# Antibody Fv variants against 4-hydroxy-4-methyl-2-oxoglutarate aldolase

The starting design is an antibody Fv that sits across a helix and neighbouring loops of its target, 4-hydroxy-4-methyl-2-oxoglutarate aldolase.

Target sequence: MGSEKFPAPVADLCDANASLILTGELRILDPVFQPYGQCRSFSGRVVTMRVLEHNAGLRALLEAPGEGRVLLLDGGGSKRCALIGGTLAEVARRSGWAGAVVNGCVRDVDDVNGCAIGVRALASNPRKPGKRGATEMHVDVDVGGAVVRDGEWLYTDSDGIIVCDREIYG

Starting design: VH: EVQLVQSGAEVKKPGSSVKVSCKASGGTLSSSDISWVRQAPGQGLEWMGGIYAIIGYTNYAQKFQGRVTITADESTSTAYMELSSLRSEDTAVYYCARSGLLETYLESWGQGTLVTVSS VL: NFMLTQPHSVSESPGKTVTISCTRSSGPISSRTVYWYQQRPGSAPTTVIYRGDKLASGVPDRFSGSIDSSSNSASLTISGLKTEDEADYYCQSYDSSTSNVVFGGGTKLTVL

A model of the two together, with the target as the first chain:
């Protein structure tokens, strides 16, 4: 059985699946995310969560067995506070998440960068999130110029972030 | 294995309300979403709405918006569904069902609660 | 919202193979959100297939699920039919744009 031990490069996935880009099934997110955490590349099925300037319920979600999934945390693009810090990055790593893509900010960057997980975020911000607010789960989110849907496949490396409605190969 | 045990059958008059309970045993609601699904006699399954108890996120099917209220009590591991302004076409078996926080399918189901609406 | 359309009923003889279709009315069908349930008379539904093609615990491997993108449909296939397979079968999907669970209309399987 010939299985790959390494993620396929995102550029190769785009080249091999160019017809899906034309149909809109495969989308390339705008290049607005910065890399955090030790993993420079990661991929998995997406779980979506939408919040605004709070992270109510995020710890409980990340404590669930991630099974190699990717959290897409839509903070509405707000840069007024962070949504994830070092403690939650470690919870995600320990629970088997592949990583997180945050439409918002992170904090405790040195701690996050010491964690064996991948995180993408707009920027860092030292201010902690609120503890309460409306939280939505398993919703479509508009992130990086594209609509990302719960259960889609996300792939990222140093070249960027792509999302597809089905698992793709290079 | 988490089991869901629902309250017993009810007979209601039109215009009244019913509140059905769903208690998780062998686990907690904190790692779960609870959905409510009904089935009228001889008919298919109809999703009414659901709640993620730990974060208080609720979502209702459009058909029931304004008539259904879903709540949860984490301390007793019990979810509730209240349906108001009952009509005869609300006669059905009402099921609760659970999924994990990361899933959108219904992993386990309660035994069902028959609600009969008649004058 | 989209609808999921199933045949009202299907029948087949013991030992044979049956396929139950589930066609999505709008937007592409995806295995990421397709599930199948079995419901015997008088009982609550139970899961047989999750995420399009994965068997739930305790389900015999003669049950299988698949997705056909060209017809925008999912299928539940039961080979080696047994009389205990006689039940109602529902497909279900999740509409992440509205956070709604959507069921198909259900299919009554008769094993003759």
């Amino acid at each position: 059985m010939g299985s790959e031990k390494f993620p396929a490069p995102v550029a190769d996935l785009c080249d091999a699946n160019a017809s899906l880009i034309l149909t809109g099934e495969l989308r390339i997110l705008d290049p607005v995310f910065q890399p955090y955490g030790q993993c420079r590349s990661f991929s998995g099925r997406v779980v979506t969560m939408r919040v605004l300037e709070h992270n109510a319920g995020l710890r409980a979600l990340l404590e669930a067995p991630g099974e190699g999934r990717v959290l897409l945390l839509d903070g509405g693009g707000s840069k007024r506070c962070a949504l994830i810090g070092g403690t939650l990055a470690e919870v995600a790593r320990r629970s088997g998440w592949a990583g997180a893509v945050v439409n918002g900010c992170v904090r405790d960057v040195d701690d996050v960068n010491g964690c064996a997980i991948g995180v993408r975020a707009l920027a860092s911000n030292p201010r902690k999130p609120g503890k309460r607010g409306a939280t939505e789960m398993h919703v479509d989110v508009d992130v990086g110029g594209a609509v990302v849907r719960d259960g889609e496949w996300l792939y990222t490396d140093s070249d960027g972030i792509i999302v597809c409605d089905r698992e793709i190969y290079g | 294995e988490v089991q869901l045990v629902q309250s017993g059958a009810e007979v209601k008059k039109p215009g009244s309300s019913v509140k059905v309970s769903c208690k998780a045993s062998g686990g907690t609601l904190s790692s779960s979403d609870i959905s409510w699904v009904r089935q009228a006699p001889g008919q298919g399954l109809e999703w009414m709405g659901g709640i993620y108890a730990i974060i208080g996120y609720t979502n209702y099917a459009q058909k029931f918006q304004g008539r259904v209220t879903i709540t949860a009590d984490e301390s007793t591991s019990t979810a509730y569904m209240e349906l108001s302004s009952l009509r005869s076409e609300d006669t059905a078996v009402y099921y609760c069902a659970r999924s994990g926080l990361l899933e959108t399918y219904l992993e386990s189901w309660g035994q069902g609660t028959l609600v009969t609406v008649s004058s | 919202n989209f609808m999921l359309t199933q045949p009202h009923s299907v029948s087949e003889s013991p030992g044979k193979t049956v396929t139950i279709s589930c066609t999505r009315s709008s937007g592409p069908i995806s295995s990421r959100t397709v599930y199948w349930y079995q419901q015997r008379p008088g009982s609550a539904p139970t899961t047989v297939i999750y995420r399009g093609d994965k068997l739930a615990s305790g389900v015999p491997d003669r049950f299988s699920g698949s997705i056909d993108s060209s017809s925008n449909s999912a299928s539940l296939t039961i080979s080696g039919l047994k009389t205990e397979d006689e039940a109602d079968y529902y497909c279900q999907s999740y509409d992440s744009s509205t956070s709604n669970v959507v069921f198909g209309g259900g299919t009554k399987l008769t094993v003759l």

Numbering is sequential along each chain, and binder residues are marked VH or VL. CDR-H2 lies against target Gly57, Ala60 and the loop from Thr135 to His138. CDR-H3 reaches target Leu61, Ala64 and Trp97, and VH Glu103 forms a salt bridge with target Arg69. CDR-L3 hydrogen-bonds to target His138 and Asp140, while CDR-L1 meets a charged patch around target Arg45.

All structures and binding changes are computed by a structure prediction model, not measured. Each mutant is built on and compared with the incumbent, the best design so far.

## 1. VL V101W

VL Val101, in CDR-L3, has no steady contact with the target. Per the model, V101W probably boosts affinity, and the mutant becomes the incumbent.

The tryptophan makes no lasting contact either. Elsewhere, VL Ser96 comes against target Val139, and VL Ser30 loses its hydrogen bond to the target's Asp165 backbone. The larger side chain may help indirectly by bracing CDR-L3.

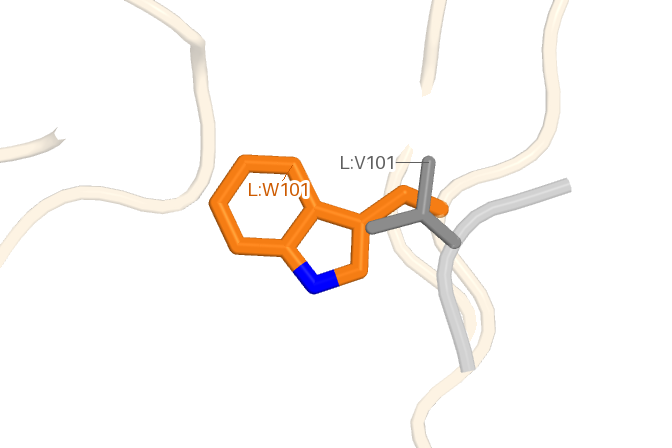
VL V101W, with the old side chain gray and the new one orange; target residues, blue in other close-ups, are too distant to be drawn. Each close-up shows one of several predicted models, with close polar atoms joined by dashes; the text counts only contacts that most of the models share.

## 2. VH T104S

VH Thr104, in CDR-H3, rests against target His138. T104S yields a binder predicted to grip the target far less firmly than the incumbent, so threonine stays.

The model cannot place this mutant reliably, leaving its contacts unknown. Serine keeps the hydroxyl but lacks the methyl group, which may be needed to fit against the histidine or shape the loop.

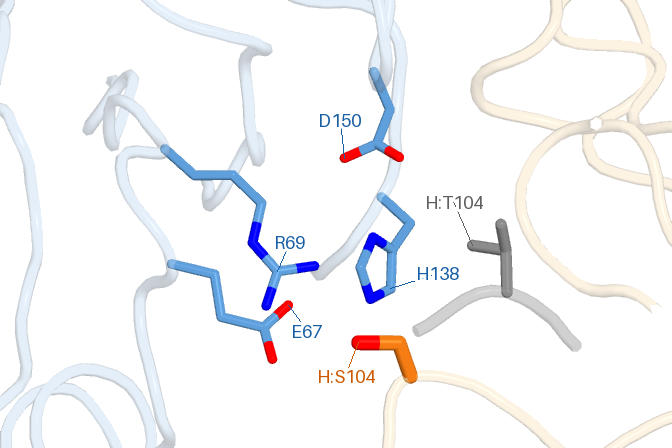
VH T104S laid onto the incumbent's pose, with target Glu67, Arg69, His138 and Asp150.

## 3. VL S97K

VL Ser97, in CDR-L3, only grazes target Asp140. The S97K mutant is predicted to bind worse and is set aside.

Lysine also just brushes the aspartate, forming no salt bridge despite its opposite charge. The contacts do not explain the loss.

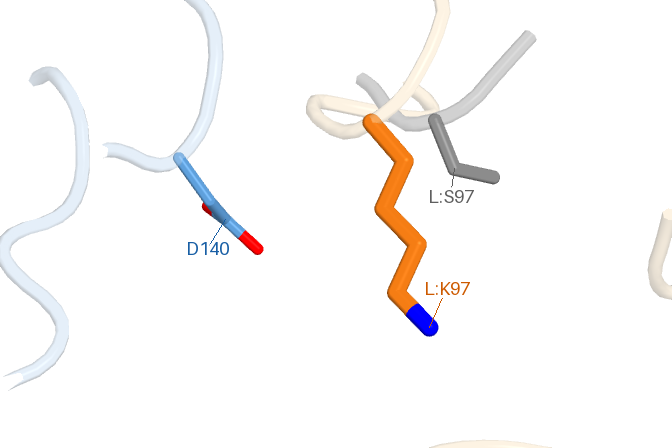
VL S97K beside target Asp140, with the incumbent laid onto the mutant's pose.

## 4. VL S99Y

VL Ser99, also in CDR-L3, lightly touches target His138 and Val139. For S99Y, we'd expect binding to be much weaker than the incumbent's, and serine is kept.

Tyrosine makes only glancing contact with target Met137, while VH Leu101 gains contact with target Leu61. A bulky ring may be hard to accommodate beside this target loop.

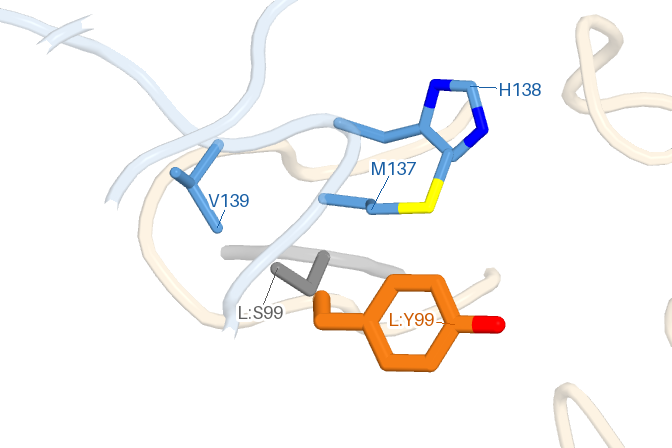
VL S99Y with target Met137, His138 and Val139.

## 5. VL Y94N

VL Tyr94, in CDR-L3, lies against target His138 and hydrogen-bonds to its backbone. If the binder acquires Y94N, the complex is expected to be far less stable. The incumbent stands.

No dependable binding arrangement emerges. Asparagine can form hydrogen bonds, but it is probably too short to reach the same partner, and it offers the histidine no ring.

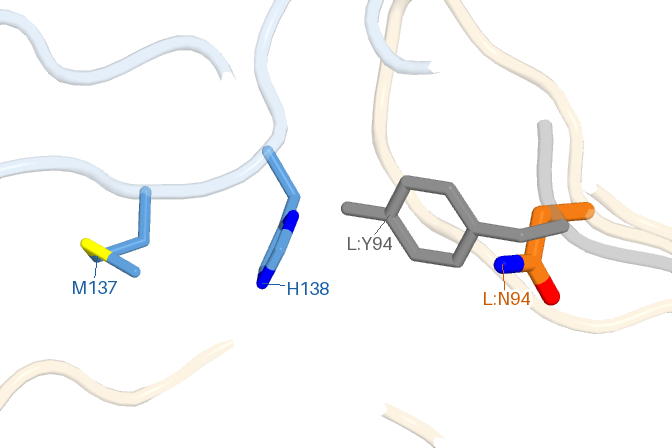
VL Y94N laid onto the incumbent's pose, with target Met137 and His138.

## 6. VH I55F

VH Ile55, in CDR-H2, contacts target Gly57, Thr135 and Met137. With I55F, predicted affinity increases relative to the incumbent, and the change is carried forward.

Phenylalanine keeps those partners and also reaches target Met49. Nearby, VH Ile54 meets target Gly57, VH Leu101 meets target Leu61, and the VH Leu102 backbone hydrogen-bonds to target Arg69. The ring probably fills the nonpolar space by the methionines more completely, helping the neighbouring residues settle.

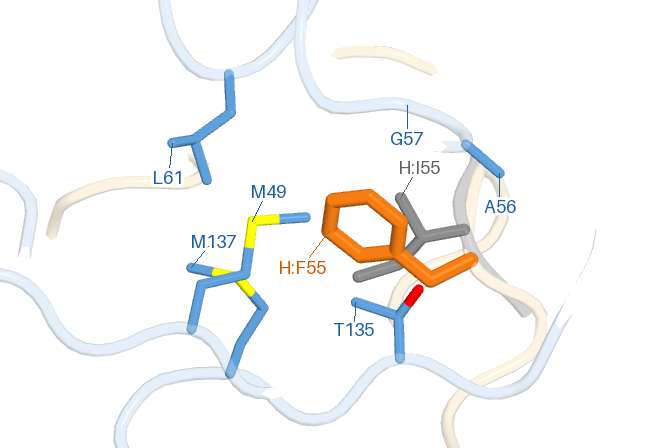
VH I55F with target Met49, Gly57, Leu61, Thr135 and Met137.

## 7. VH L102Y

VH Leu102, in CDR-H3, nestles among target Leu61, Ala64, Arg69 and Trp97, with its backbone hydrogen-bonded to that arginine. Per the model, L102Y probably lowers affinity sharply, so leucine stays.

The mutant's position on the target is uncertain. Tyrosine is longer, more rigid and polar at its tip, and may not fit this largely hydrophobic pocket.

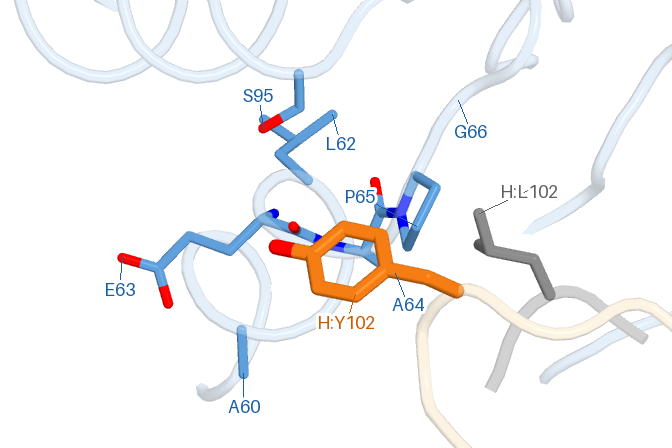
VH L102Y laid onto the incumbent's pose, with target residues including Ala60, Ala64, Pro65 and Ser95.

## 8. VH D33A

VH Asp33, in CDR-H1, has no consistent partner on the target. D33A yields a binder predicted to grip more firmly, and it takes over as the incumbent.

Alanine has no such partner either, and the contact shifts appear in VL. VL Arg32 settles against target Arg45 and Trp153 and is no longer close to the like-charged target Arg149. VL Ser31 loses contact with target Asp165, and VL Thr33 loses its hydrogen bond to target Arg45. Removing a charge that is costly to bury may help, though the contacts do not establish this.

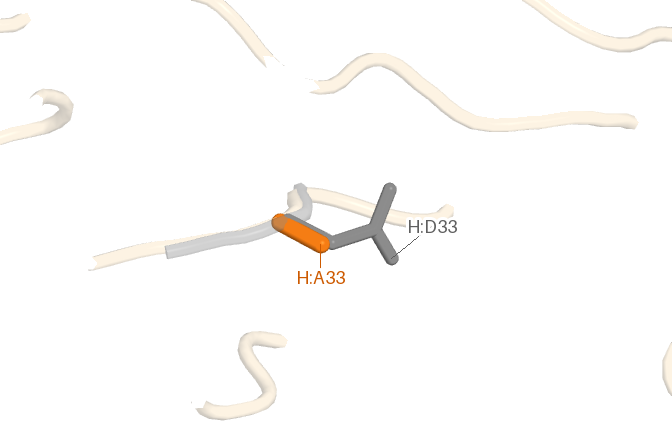
VH D33A, with no target residue near enough to be drawn.

## 9. VH Y52V

VH Tyr52, in CDR-H2, leans on target Met137 and His138. The Y52V mutant is predicted to bind far worse and is dropped.

Valine holds neither contact. VH Phe55 also loses target Met49, and VH Tyr57 loses target Thr135 and Met137. The tyrosine ring therefore seems both to cover the target loop and to support its aromatic neighbours.

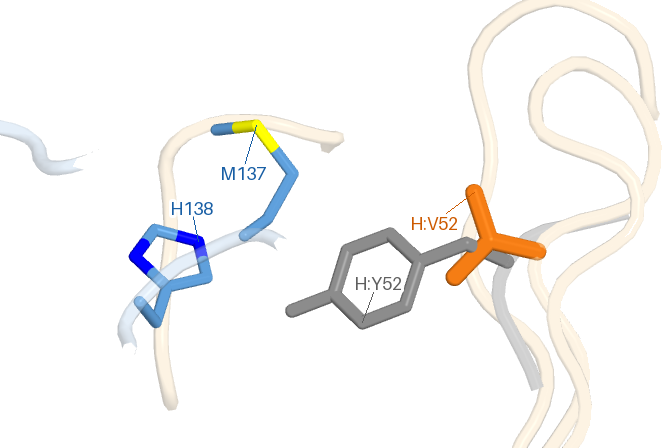
VH Y52V with target Met137 and His138.

## 10. VL R32K

VL Arg32, in CDR-L1, lies against target Trp153 and the like-charged Arg45. For R32K, we'd expect binding on par with the incumbent's, so the incumbent remains.

Lysine touches the same residues, and VL Ser30 gains contact with target Trp153. A long side chain seems to serve here without arginine's guanidinium group.

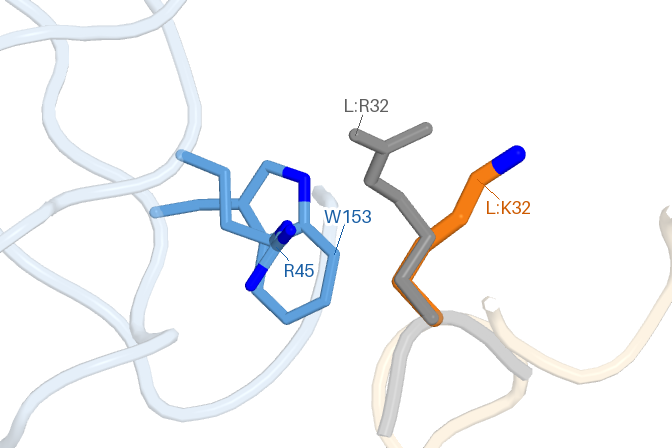
VL R32K with target Arg45 and Trp153.

## 11. VH I54L

VH Ile54, in CDR-H2, touches target Gly57. If the binder acquires I54L, the modelled complex is about as stable as before, and the change is not adopted.

Leucine keeps that contact and adds target Ala60. This spot probably accepts either shape of aliphatic side chain, and an added contact need not improve predicted binding.

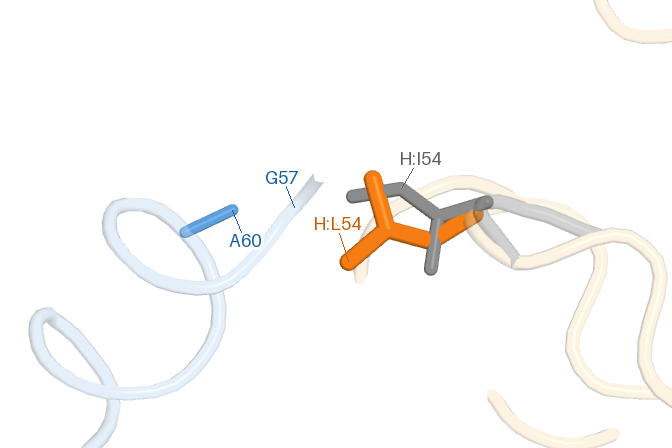
VH I54L with target Gly57 and Ala60.

## 12. VH L102I

VH Leu102 occupies the pocket formed by target Leu61, Ala64, Arg69 and Trp97. With L102I, predicted affinity decreases relative to the incumbent, and leucine is retained.

Isoleucine loses target Leu61, and its backbone hydrogen bond goes to target His138 in place of Arg69. VH Leu101 picks up target Ala60, while VL Arg32 no longer rests on target Arg45 and Trp153. Since the two isomers match in size, the pocket appears sensitive to where the side chain branches.

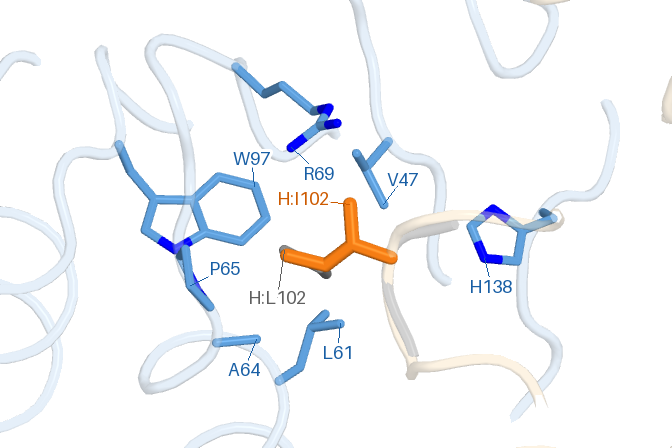
VH L102I with target Leu61, Ala64, Arg69, Trp97 and His138.

## 13. VL R32Q

This change removes the charge of VL Arg32, which adjoins target Arg45 and Trp153. Per the model, R32Q probably leaves affinity about the same, and arginine stays.

Glutamine preserves both contacts without the like-charge pairing. Together with the lysine result, this suggests that charge matters little here.

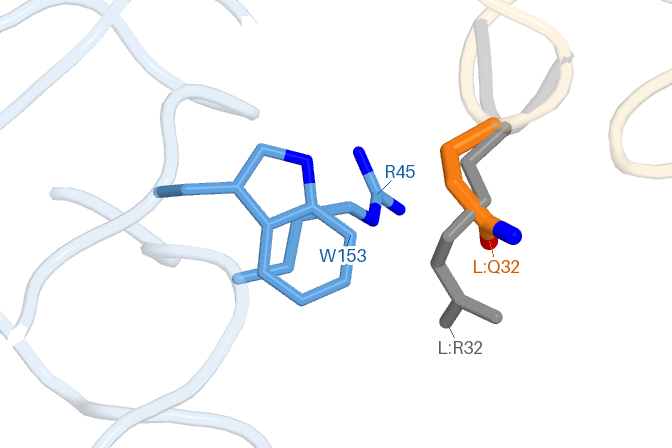
VL R32Q with target Arg45 and Trp153.

## 14. VL T33V

VL Thr33, in CDR-L1, makes no persistent target contact in the incumbent. T33V yields a binder predicted to grip about as firmly, and it is not carried forward.

Valine, with a methyl in place of the hydroxyl, touches target Arg45, while VL Arg32 loses target Trp153. The gain and loss may offset each other.

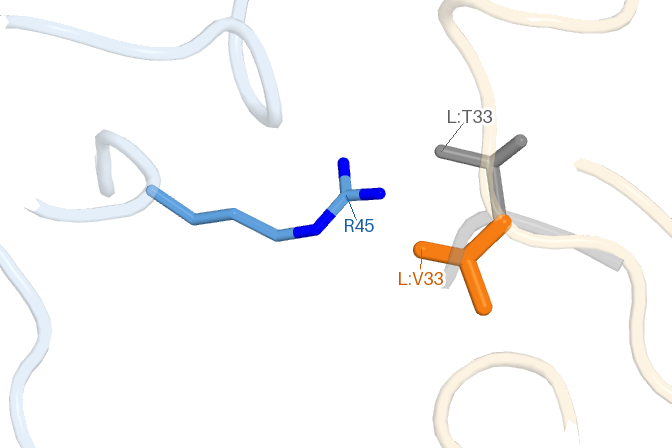
VL T33V with target Arg45.

## 15. VH L102F

An aromatic ring replaces the VH Leu102 side chain, which contacts target Leu61, Ala64, Arg69 and Trp97. The L102F mutant is predicted to bind far worse, leaving the incumbent in place.

Phenylalanine keeps these neighbours and adds target Val47, but the backbone hydrogen bond to target Arg69 disappears. VH Leu101 loses target Leu61, and VH Ile54 shifts from target Gly57 to Leu61. VH Glu103 gains a salt bridge to target Arg45, while VL Arg32 stops resting on that residue and nears target Arg149. As with tyrosine and isoleucine, the likely problem is shape, here disturbing how the surrounding loops sit.

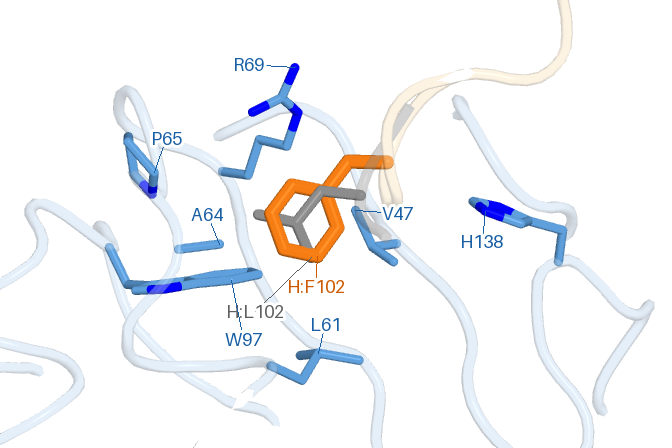
VH L102F with target Val47, Leu61, Ala64, Arg69 and Trp97.

## The final design and what the target wants

The best design carries VH D33A/I55F and VL V101W. It is predicted to bind far better than the start, with a confidently modelled interface.

Final design: VH: EVQLVQSGAEVKKPGSSVKVSCKASGGTLSSSAISWVRQAPGQGLEWMGGIYAIFGYTNYAQKFQGRVTITADESTSTAYMELSSLRSEDTAVYYCARSGLLETYLESWGQGTLVTVSS VL: NFMLTQPHSVSESPGKTVTISCTRSSGPISSRTVYWYQQRPGSAPTTVIYRGDKLASGVPDRFSGSIDSSSNSASLTISGLKTEDEADYYCQSYDSSTSNWVFGGGTKLTVL

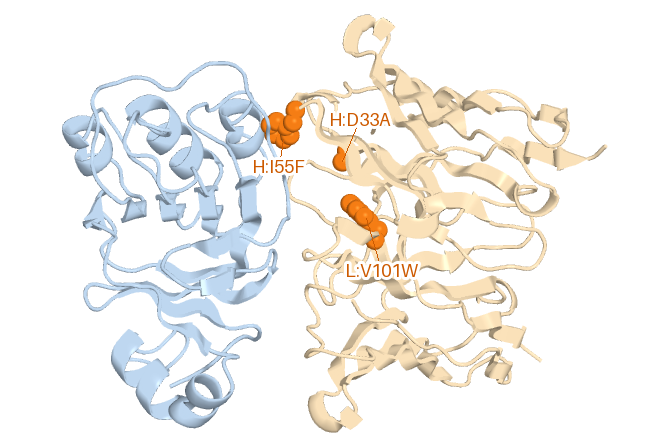
The final complex, with the target pale blue, the binder pale orange and the side chains changed by VH D33A/I55F and VL V101W as orange spheres.

The predictions favor aromatic side chains around the target loop from Thr135 to His138: VH Tyr52, Phe55 and Tyr57, and VL Tyr94, with VH Thr104 alongside. In the pocket by target Leu61 and Trp97, they prefer VH Leu102 to every replacement tried, while the adjacent VH Glu103 pairs with target Arg69. Away from direct contact, they favor a small, neutral VH Ala33 and a bulky VL Trp101.

VH position 54 and VL positions 32 and 33 tolerate the similarly sized replacements tried. The predictions argue against shrinking VH Tyr52, VH Thr104 or VL Tyr94, reshaping VH Leu102, or putting large side chains in place of VL Ser97 and Ser99.